Target, tRNA threonylcarbamoyladenosine biosynthesis protein TsaE from Zoogloea: MHLLDESATLSIGERLAKALPDRLTIHLIGDLGAGKTTLCRGLLRGLGYLGKVKSPTYTLVEPYKDSRIVVYHFDFYRFTDANEFLEAGLDEYFEGSGIRLVEWPERAQPFLPEADLEIRLQIDSGGGRTLTLLPLSPEGRKCLQNLDSS

Starting antibody Fv, numbered sequentially along each chain: VH: EVQLVQSGAEVKKPGASVKVSCKASGYTSTLGHIHWVRQAPGQGLEWIGGIYTRTRFTKYRQKFQGRVTMTADTSTSTVYMELSSLRSEDTAVYYCARTIFSPGPDFERQRMAVWGQGTLVTVSS VL: DVQVTQSPSSLSASVGDRVTITCRSSQSILNRFGRTLLSWYLHKPGKAPQLLIYEVSNRDSGVPDRFSGSGSGTDFTLTISSLQPEDFATYYCMQDLDLIYTFGQGTKVEIK

Modelled complex:
Amino acid sequence: MHLLDESATLSIGERLAKALPDRLTIHLIGDLGAGKTTLCRGLLRGLGYLGKVKSPTYTLVEPYKDSRIVVYHFDFYRFTDANEFLEAGLDEYFEGSGIRLVEWPERAQPFLPEADLEIRLQIDSGGGRTLTLLPLSPEGRKCLQNLDSS
Amino acid sequence: EVQLVQSGAEVKKPGASVKVSCKASGYTSTLGHIHWVRQAPGQGLEWIGGIYTRTRFTKYRQKFQGRVTMTADTSTSTVYMELSSLRSEDTAVYYCARTIFSPGPDFERQRMAVWGQGTLVTVSS
Amino acid sequence: DVQVTQSPSSLSASVGDRVTITCRSSQSILNRFGRTLLSWYLHKPGKAPQLLIYEVSNRDSGVPDRFSGSGSGTDFTLTISSLQPEDFATYYCMQDLDLIYTFGQGTKVEIK
């Protein structure tokens, strides 16, 4: 799917919010500036969160409990050792209900729980973005089906 | 509110194995991080190892590597520690403990605050 | 591996005394997140260990304020400002670095 600009990325995030179950893990793949945090912002707006959204690069996780569904936003950009995931107790955030949005998931392997949905953002040469969604579980497939039929 | 309840005392012969259980009760959807600590008579506390129950990742102190196995059954909220090739110096009280995470400005604070009641394992010939 | 050494190994004290126990690590235990995961435990015969202090200076829930922790780098201290009858026990420091946990050898606090 091609995204013309930042507004298109926000809009896809808002649509995805309508398709979410009460529990889902999403891995966000893409280079710096690809729009991963913009997608997260759109999703949180779609869930009714009205505050600022920034990637928690130095805090590792930002919980959003004021939204319709609880969301945990992770950013592992600064990880140099995957053991940091366990040392910080971040695996505890993957229990129970809620949505997990994980930026830079490869930096926390092999300890990161498996995703239900992988979203890849690629910067196009013309300034837009190509977005690819890959369902990785029955829950991810159902979510993608709900997104397509909305 | 979370409690850890361990299985009862065991008497074993040298060379046998022992399997101690640690069951979580109270509200929890997971066991979290469970650690095993022992105290032999006249000795201090000794960490044996831990299991990170969501990932099933285990870490053991080197001296126990090859003799200890930790497993989890999330359906029953129970962790097991099995110690094989028992020796008389393995006589000890064995404790399980759970790490509690609290909200913080940067990440969850970590503390090993919830302990089981202990299980006496006696190894005698 | 990181070693932690407590001092003293034992002490005798009276109710009301100020008690100080030290813990020294063989190397810095400051982790990559800028936190020092050093804890203090109280242990009585026949009972499970009880957490007193976590991350150097934080009291666990329900721990009386006569217990305090301090330190940085490799040197850490547990202080009991006014010893009570229930405080006669063995005290342990514990460090957590790189998923390896190490207890000190213990400090037995006995009634004088």
């Amino acid at each position: 799917m091609h995204l013309l600009d930042e507004s298109a990325t926000l809009s896809i995030g808002e649509r995805l919010a309508k398709a979410l179950p009460d529990r889902l893990t999403i891995h966000l793949i893409g280079d710096l500036g690809a729009g991963k945090t913009t997608l997260c912002r759109g999703l949180l707006r779609g869930l009714g969160y009205l505050g600022k959204v920034k990637s928690p690069t130095y805090t590792l996780v930002e919980p959003y409990k004021d939204s319709r569904i609880v969301v945990y936003h992770f950013d592992f950009y600064r990880f140099t050792d995957a053991n940091e995931f366990l040392e910080a107790g971040l695996d505890e955030y993957f229990e129970g209900s809620g949505i997990r949005l994980v930026e830079w998931p490869e930096r926390a392997q092999p300890f990161l729980p498996e995703a239900d949905l992988e979203i890849r953002l690629q910067i196009d040469s013309g300034g837009g973005r190509t977005l690819t969604l890959l369902p990785l579980s029955p829950e991810g497939r159902k979510c993608l089906q709900n997104l397509d039929s909305s | 509110e979370v409690q850890l309840v361990q299985s009862g005392a065991e008497v074993k012969k040298p060379g046998a194995s022992v399997k101690v259980s640690c069951k979580a009760s109270g509200y929890t959807s997971t066991l979290g991080h469970i650690h095993w600590v022992r105290q032999a008579p006249g000795q201090g506390l000794e960490w044996i190892g831990g299991i990170y129950t969501r990932t099933r990742f285990t870490k053991y102190r080197q001296k126990f590597q090859g003799r200890v196995t930790m497993t989890a059954d999330t359906s029953t909220s129970t962790v097991y520690m099995e110690l094989s090739s028992l020796r008389s110096e393995d006589t000890a009280v064995y404790y399980c403990a759970r790490t509690i995470f609290s909200p913080g400005p940067d990440f969850e604070r970590q503390r090993m605050a919830v302990w089981g009641q202990g299980t006496l394992v006696t190894v005698s010939s | 591996d990181v070693q932690v050494t407590q001092s003293p190994s034992s002490l005798s004290a009276s109710v009301g005394d100020r008690v100080t126990i030290t813990c020294r690590s063989s190397q810095s235990i400051l982790n990559r997140f800028g936190r020092t995961l050093l804890s203090w435990y109280l242990h009585k015969p026949g009972k499970a260990p009880q957490l007193l202090i976590y991350e150097v200076s934080n009291r666990d829930s329900g721990v009386p304020d006569r217990f305090s922790g301090s330190g940085s780098g490799t040197d850490f201290t547990l202080t009991i400002s006014s010893l009570q009858p229930e405080d006669f026990a063995t005290y342990y420091c514990m460090q957590d670095l790189d998923l390896i946990y190490t207890f000190g050898q213990g400090t037995k606090v006995e009634i004088k």

All structures and outcomes described here are computed predictions, not laboratory measurements.

## Mutant 1

What do heavy-chain R to D at position 54 and F to G at position 107 do to the starting design?

Result: The mutant ranks worse and cannot be placed reliably on TsaE. Heavy-chain R54 had a salt bridge to target E95 and a hydrogen bond to the target F94 backbone, while F107 only grazed the target. Aspartate may repel E95, though neither mutation is tested alone.

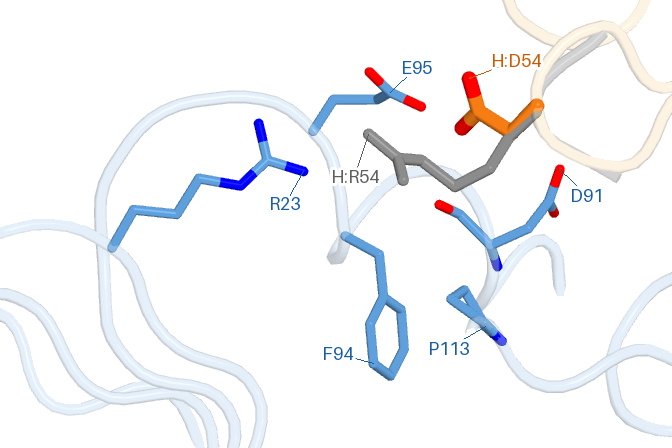
Heavy-chain R to D at position 54 is overlaid on the earlier pose, with the old side chain gray, the new one orange and target residues, including F94 and E95, blue. Each close-up shows one of several predicted models, with close polar atoms joined by dashes; the description keeps to bonds found in a majority of the models.

## Mutant 2

How does heavy-chain G to D at position 32 fare?

Result: It is expected to reduce affinity relative to the start. This CDR-H1 glycine lightly touches target E92. No dependable pose emerges with aspartate, so crowding or charge repulsion is only an inference.

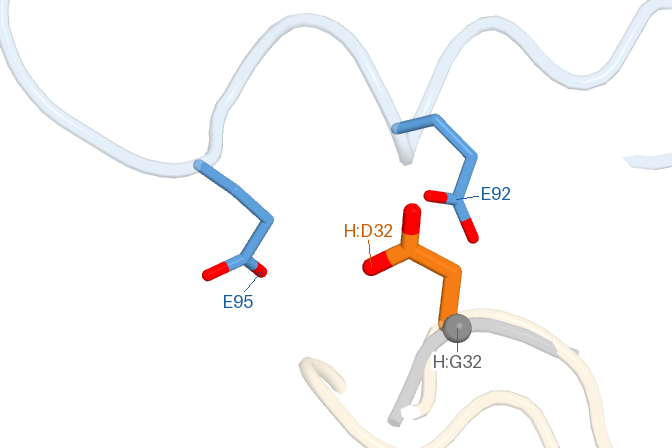
Heavy-chain G to D at position 32 is overlaid on the earlier pose near target E92 and E95.

## Mutant 3

What if heavy-chain Y to W at position 52 joins light-chain R to Y at position 32 and L to N at position 99?

Result: The trio ranks worse than the start, and its pose is uncertain. Originally, heavy-chain Y52 and light-chain L99 both rest on target L86, while light-chain R32 forms salt bridges with target D81 and E84. Disturbing any of these could be responsible.

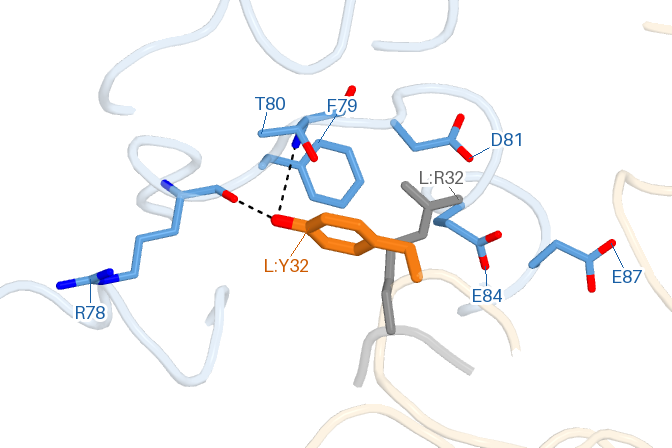
Light-chain R to Y at position 32 appears with target D81 and E84.

## Mutant 4

What follows from heavy-chain R to W at position 54, T to V at position 55 and D to Y at position 106?

Result: Together they are expected to enhance affinity, giving the best design so far. In CDR-H2, W54 trades the salt bridge to target E95 for a hydrogen bond and lies against target D91, E92 and E95. V55 meets target P113 instead of F111, and Y106, like the aspartate, skims target T59. Added nonpolar surface may help, but no single mutation can take the credit.

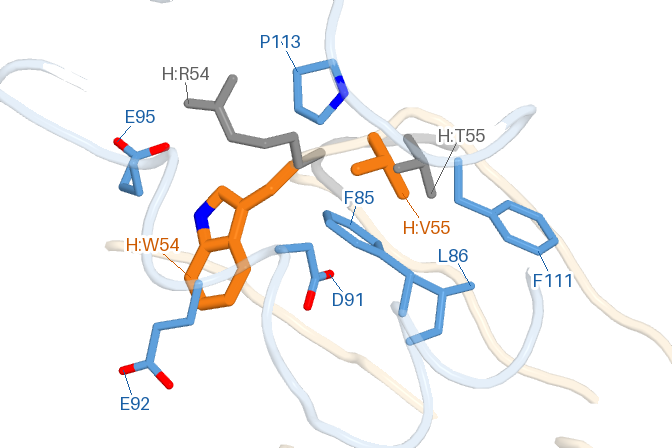
Heavy-chain R to W at position 54 and T to V at position 55 appear with target D91, E95 and P113.

## Mutant 5

How do heavy-chain V to T at position 55 and F to G at position 101 compare?

Result: This pair ranks worse than mutant 4. T55 returns to target F111, glycine loses the ring's packing against target G89 and E92, and the pose shifts. Heavy-chain F107 moves onto that patch, apparently without making up for the changes.

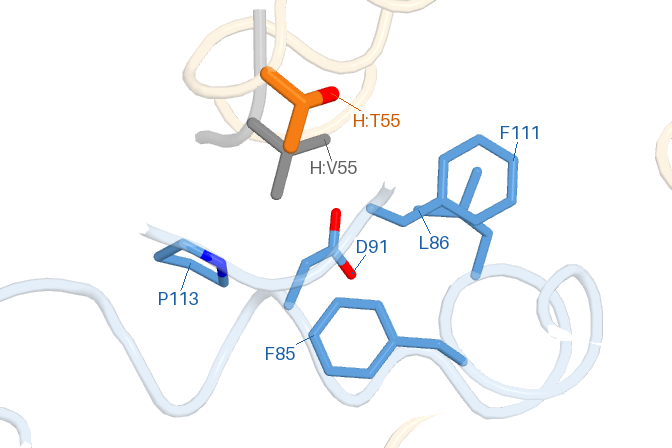
Heavy-chain V to T at position 55 is shown with target F111 and P113.

## Mutant 6

What does light-chain F to R at position 33 do?

Result: It ranks better than mutant 4 and is carried forward. In CDR-L1, phenylalanine lay against target L60, F79, E84 and A88. Arginine keeps the L60 contact and hydrogen-bonds to the target Y58 backbone, while light-chain R32 switches its salt bridge from target E84 to D81. A long, positive side chain plausibly suits this acidic area, even though heavy-chain W54 and Q110 lose hydrogen bonds.

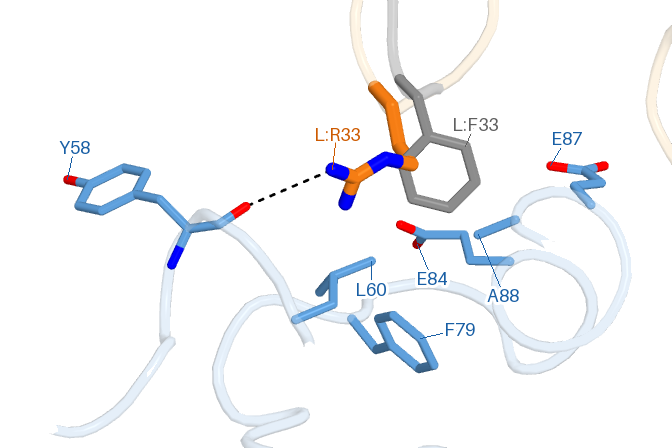
Light-chain F to R at position 33 appears with target Y58, L60 and E84.

## Mutant 7

What about heavy-chain W to K at position 54 with light-chain L to H at position 99?

Result: Predicted affinity falls far below that of mutant 6, with no trustworthy pose. Tryptophan had covered target D91 and E95, and leucine target N83, L86 and E87. Either loss of packing could matter.

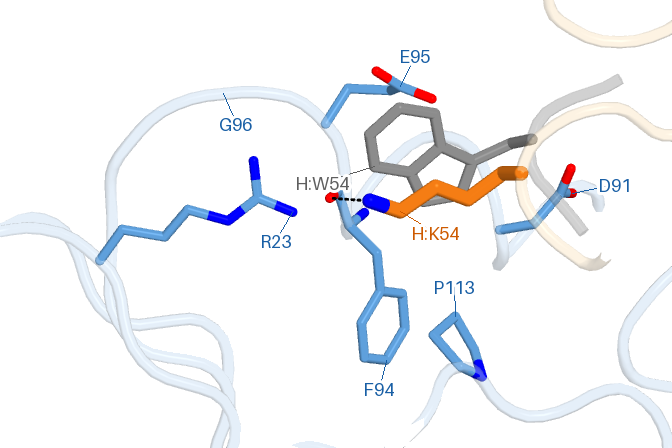
Heavy-chain W to K at position 54 is shown with target D91 and E95.

## Mutant 8

How does the design respond to heavy-chain H to F at position 33?

Result: It ranks far worse than mutant 6. Histidine hydrogen-bonds to target D91, whereas phenylalanine holds no lasting contact. The pose shifts, and heavy-chain Y52 takes over bonding to D91. This suggests that histidine's polar ring helps set the antibody's position.

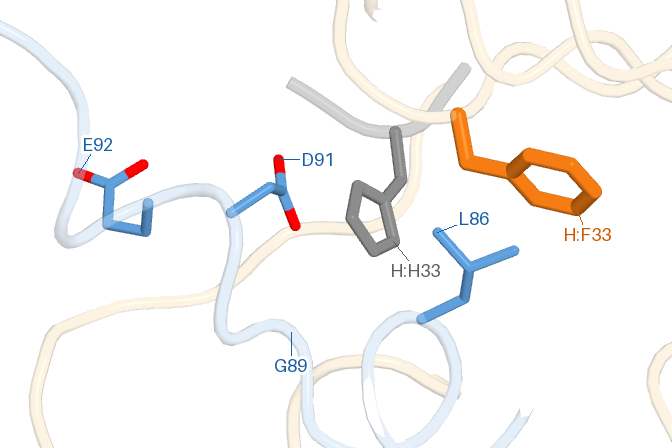
Heavy-chain H to F at position 33 appears with target D91 and E92.

## Mutant 9

What comes of heavy-chain F to L at position 107 plus light-chain R to F at position 33?

Result: The pair is expected to reduce affinity relative to mutant 6. Heavy-chain residue 107 leaves target Y93 for L60 and A88, and light-chain residue 33 loses its hydrogen bond to target Y58. Reversing the mutation of mutant 6 probably contributes.

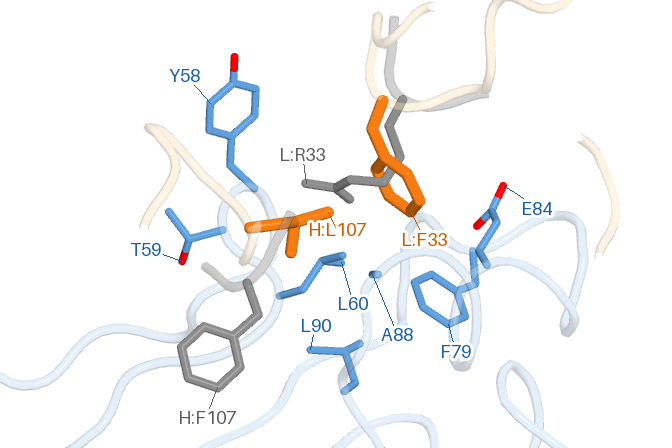
Light-chain R to F at position 33 and heavy-chain F to L at position 107 appear with target Y58, L60 and A88.

## Mutant 10

Where do heavy-chain F to K at position 101 and light-chain R to Y at position 33 lead?

Result: Against mutant 6, they rank worse. Lysine retains contact with target E92 but gives up A88 and G89. Tyrosine stays on target L60 and hydrogen-bonds to E84 instead of Y58. Reduced packing at 101 or lost charge at 33 could explain this.

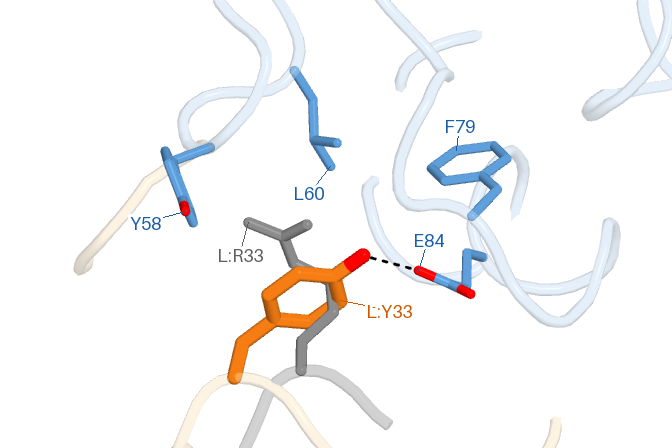
Light-chain R to Y at position 33 is drawn with target Y58, L60 and E84.

## Mutant 11

What does light-chain R to W at position 33 do alone?

Result: Affinity is expected to drop from that of mutant 6. Tryptophan rests on target L60 and E84 without bonding to the Y58 backbone, and light-chain R32 loses its salt bridge to target D81. Despite new heavy-chain contacts, an aromatic ring seems a poorer fit than arginine.

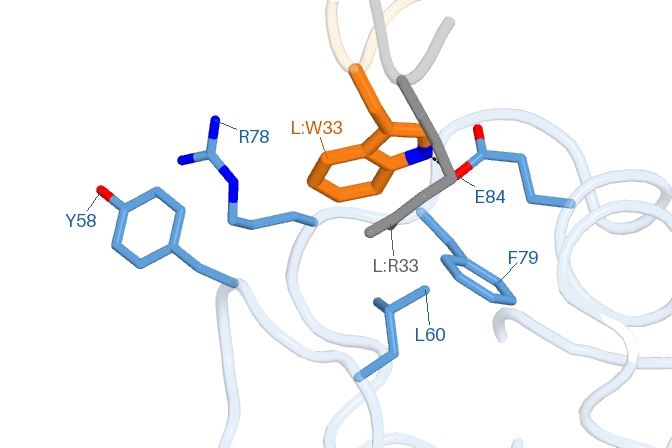
Light-chain R to W at position 33 appears with target Y58, L60 and E84.

## Mutant 12

How do heavy-chain F to L at position 107 and light-chain L to P at position 99 fare?

Result: They rank far worse than mutant 6 and yield no reliable pose. The original residues met target Y93 and the N83, L86 and E87 patch, respectively. Proline may distort CDR-L3, though its effect is not isolated.

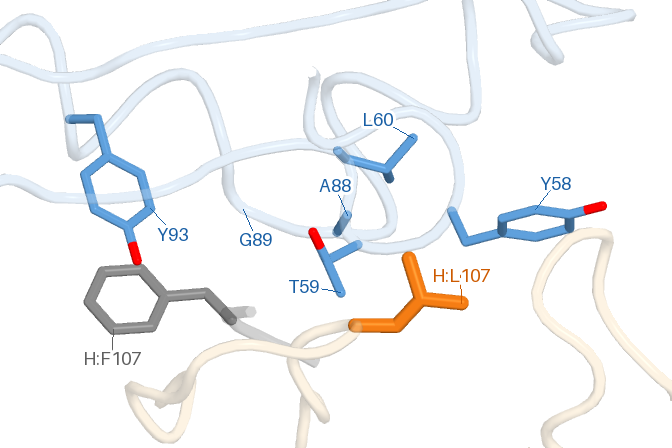
Heavy-chain F to L at position 107 is overlaid on the earlier pose near target A88 and Y93.

## Mutant 13

What happens with heavy-chain P to E at position 105, Y to S at position 106 and F to L at position 107?

Result: The ranking is about level, so mutant 6 stays. This CDR-H3 stretch gives up its packing against target T59 and Y93, while heavy-chain W54 regains a hydrogen bond to target E95. Tolerance of L107 here points toward proline as the main problem in mutant 12.

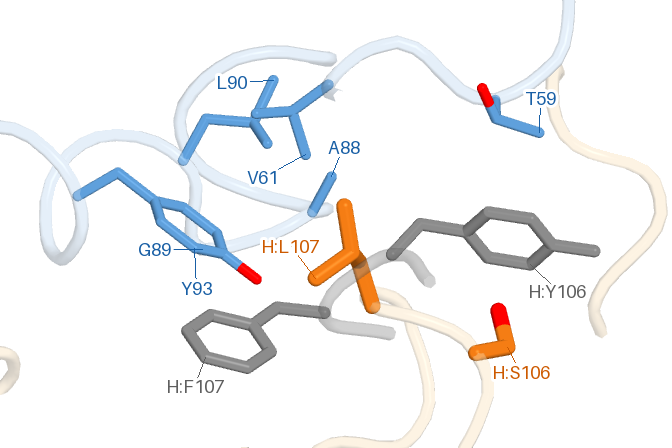
Heavy-chain Y to S at position 106 and F to L at position 107 appear with target T59 and Y93.

## Mutant 14

What about heavy-chain F to Y at position 57 with Y to S at position 106?

Result: Predicted affinity is essentially unchanged from mutant 6, and neither mutation is kept. Either ring at 57 sits against target L86 and F111, so the hydroxyl seems to add little. Serine loses the contact with target T59.

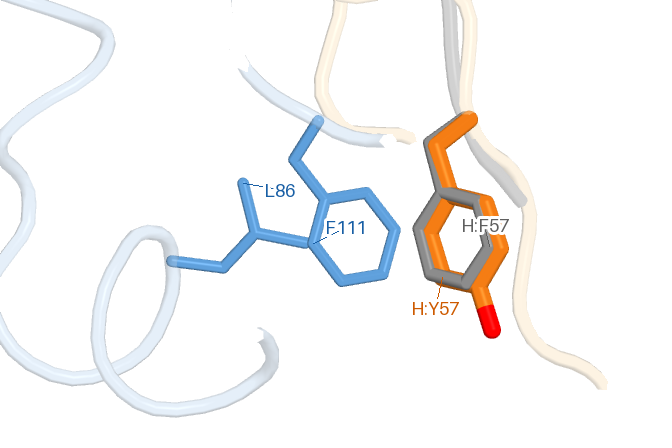
Heavy-chain F to Y at position 57 is shown with target L86 and F111.

## Mutant 15

What is the effect of light-chain L to Y at position 99?

Result: It is expected to reduce affinity sharply compared with mutant 6. Leucine fits against N83, L86 and E87 on a target helix. With tyrosine the pose is unresolved, perhaps because the ring is too bulky for that spot.

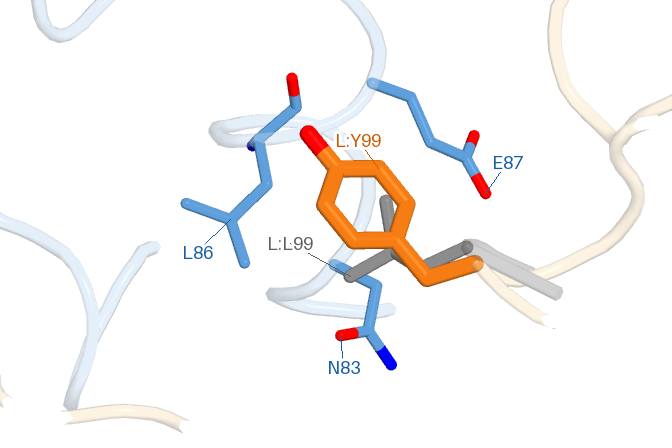
Light-chain L to Y at position 99 appears with target N83, L86 and E87.

## Mutant 16

How does heavy-chain Y to S at position 106 fare by itself?

Result: It ranks about the same as mutant 6, which remains the best design so far. Packing against target T59 dwindles to a light touch, and heavy-chain Q110 regains a hydrogen bond to the target E87 backbone. The ring appears dispensable.

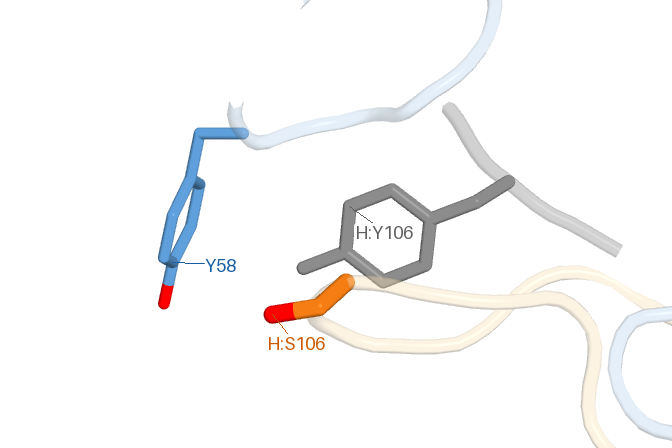
Heavy-chain Y to S at position 106 is shown near target Y58, with the earlier binder overlaid on the new pose.

## Mutant 17

What do heavy-chain W to R at position 54 and E to L at position 108 do together?

Result: The mutant ranks better than mutant 6, and both mutations are kept. Arginine gives up tryptophan's contact with target D91 but restores the E95 salt bridge. Where glutamate only brushed target A88, leucine packs against G89 and Y93. Heavy-chain V55 also reaches target L86. Both mutations make the binder's charge more positive, which may suit this acidic surface, but their shares cannot be separated.

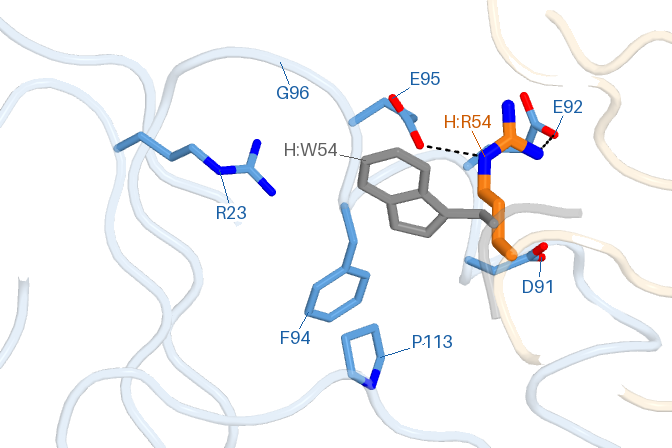
Heavy-chain W to R at position 54 appears with target D91 and E95.

## What the predictions favor

Mutant 17 is the best design overall and ranks far better than the start, with moderate confidence in its predicted interface. Its net mutations are heavy-chain T to V at position 55, D to Y at position 106 and E to L at position 108, and light-chain F to R at position 33.

Final sequence: VH: EVQLVQSGAEVKKPGASVKVSCKASGYTSTLGHIHWVRQAPGQGLEWIGGIYTRVRFTKYRQKFQGRVTMTADTSTSTVYMELSSLRSEDTAVYYCARTIFSPGPYFLRQRMAVWGQGTLVTVSS VL: DVQVTQSPSSLSASVGDRVTITCRSSQSILNRRGRTLLSWYLHKPGKAPQLLIYEVSNRDSGVPDRFSGSGSGTDFTLTISSLQPEDFATYYCMQDLDLIYTFGQGTKVEIK

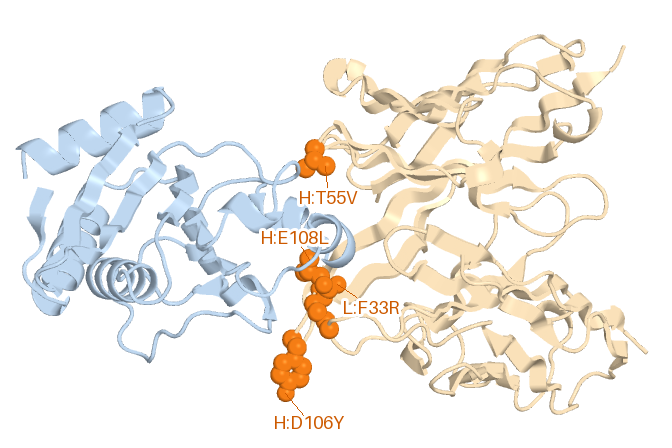
The final complex shows the target in pale blue, the binder in pale orange and side chains that differ from the start as orange spheres.

The predictions favor positive or hydrogen-bonding side chains facing TsaE's acidic residues: heavy-chain H33 at target D91, heavy-chain R54 at target E95, and light-chain R32 and R33 near target D81 and E84. In the final model, R33 forms the salt bridge to E84. Tryptophan is also workable at heavy-chain 54.

Nonpolar packing carries much of the rest. Light-chain L99 and heavy-chain Y52, V55 and F57 gather around target L86, while heavy-chain F101 and L108 cover target G89, E92 and Y93. Heavy-chain 57 accepts either F or Y, and positions 105 to 107 tolerate some variation.

The predictions argue most strongly against phenylalanine at heavy-chain 33 and against replacing light-chain L99, since every mutant lacking that leucine ranks worse. They also disfavor aromatic rings at light-chain 33, aspartate at heavy-chain 32 and, on the evidence of combined mutations only, aspartate at heavy-chain 54 or loss of the heavy-chain F101 ring.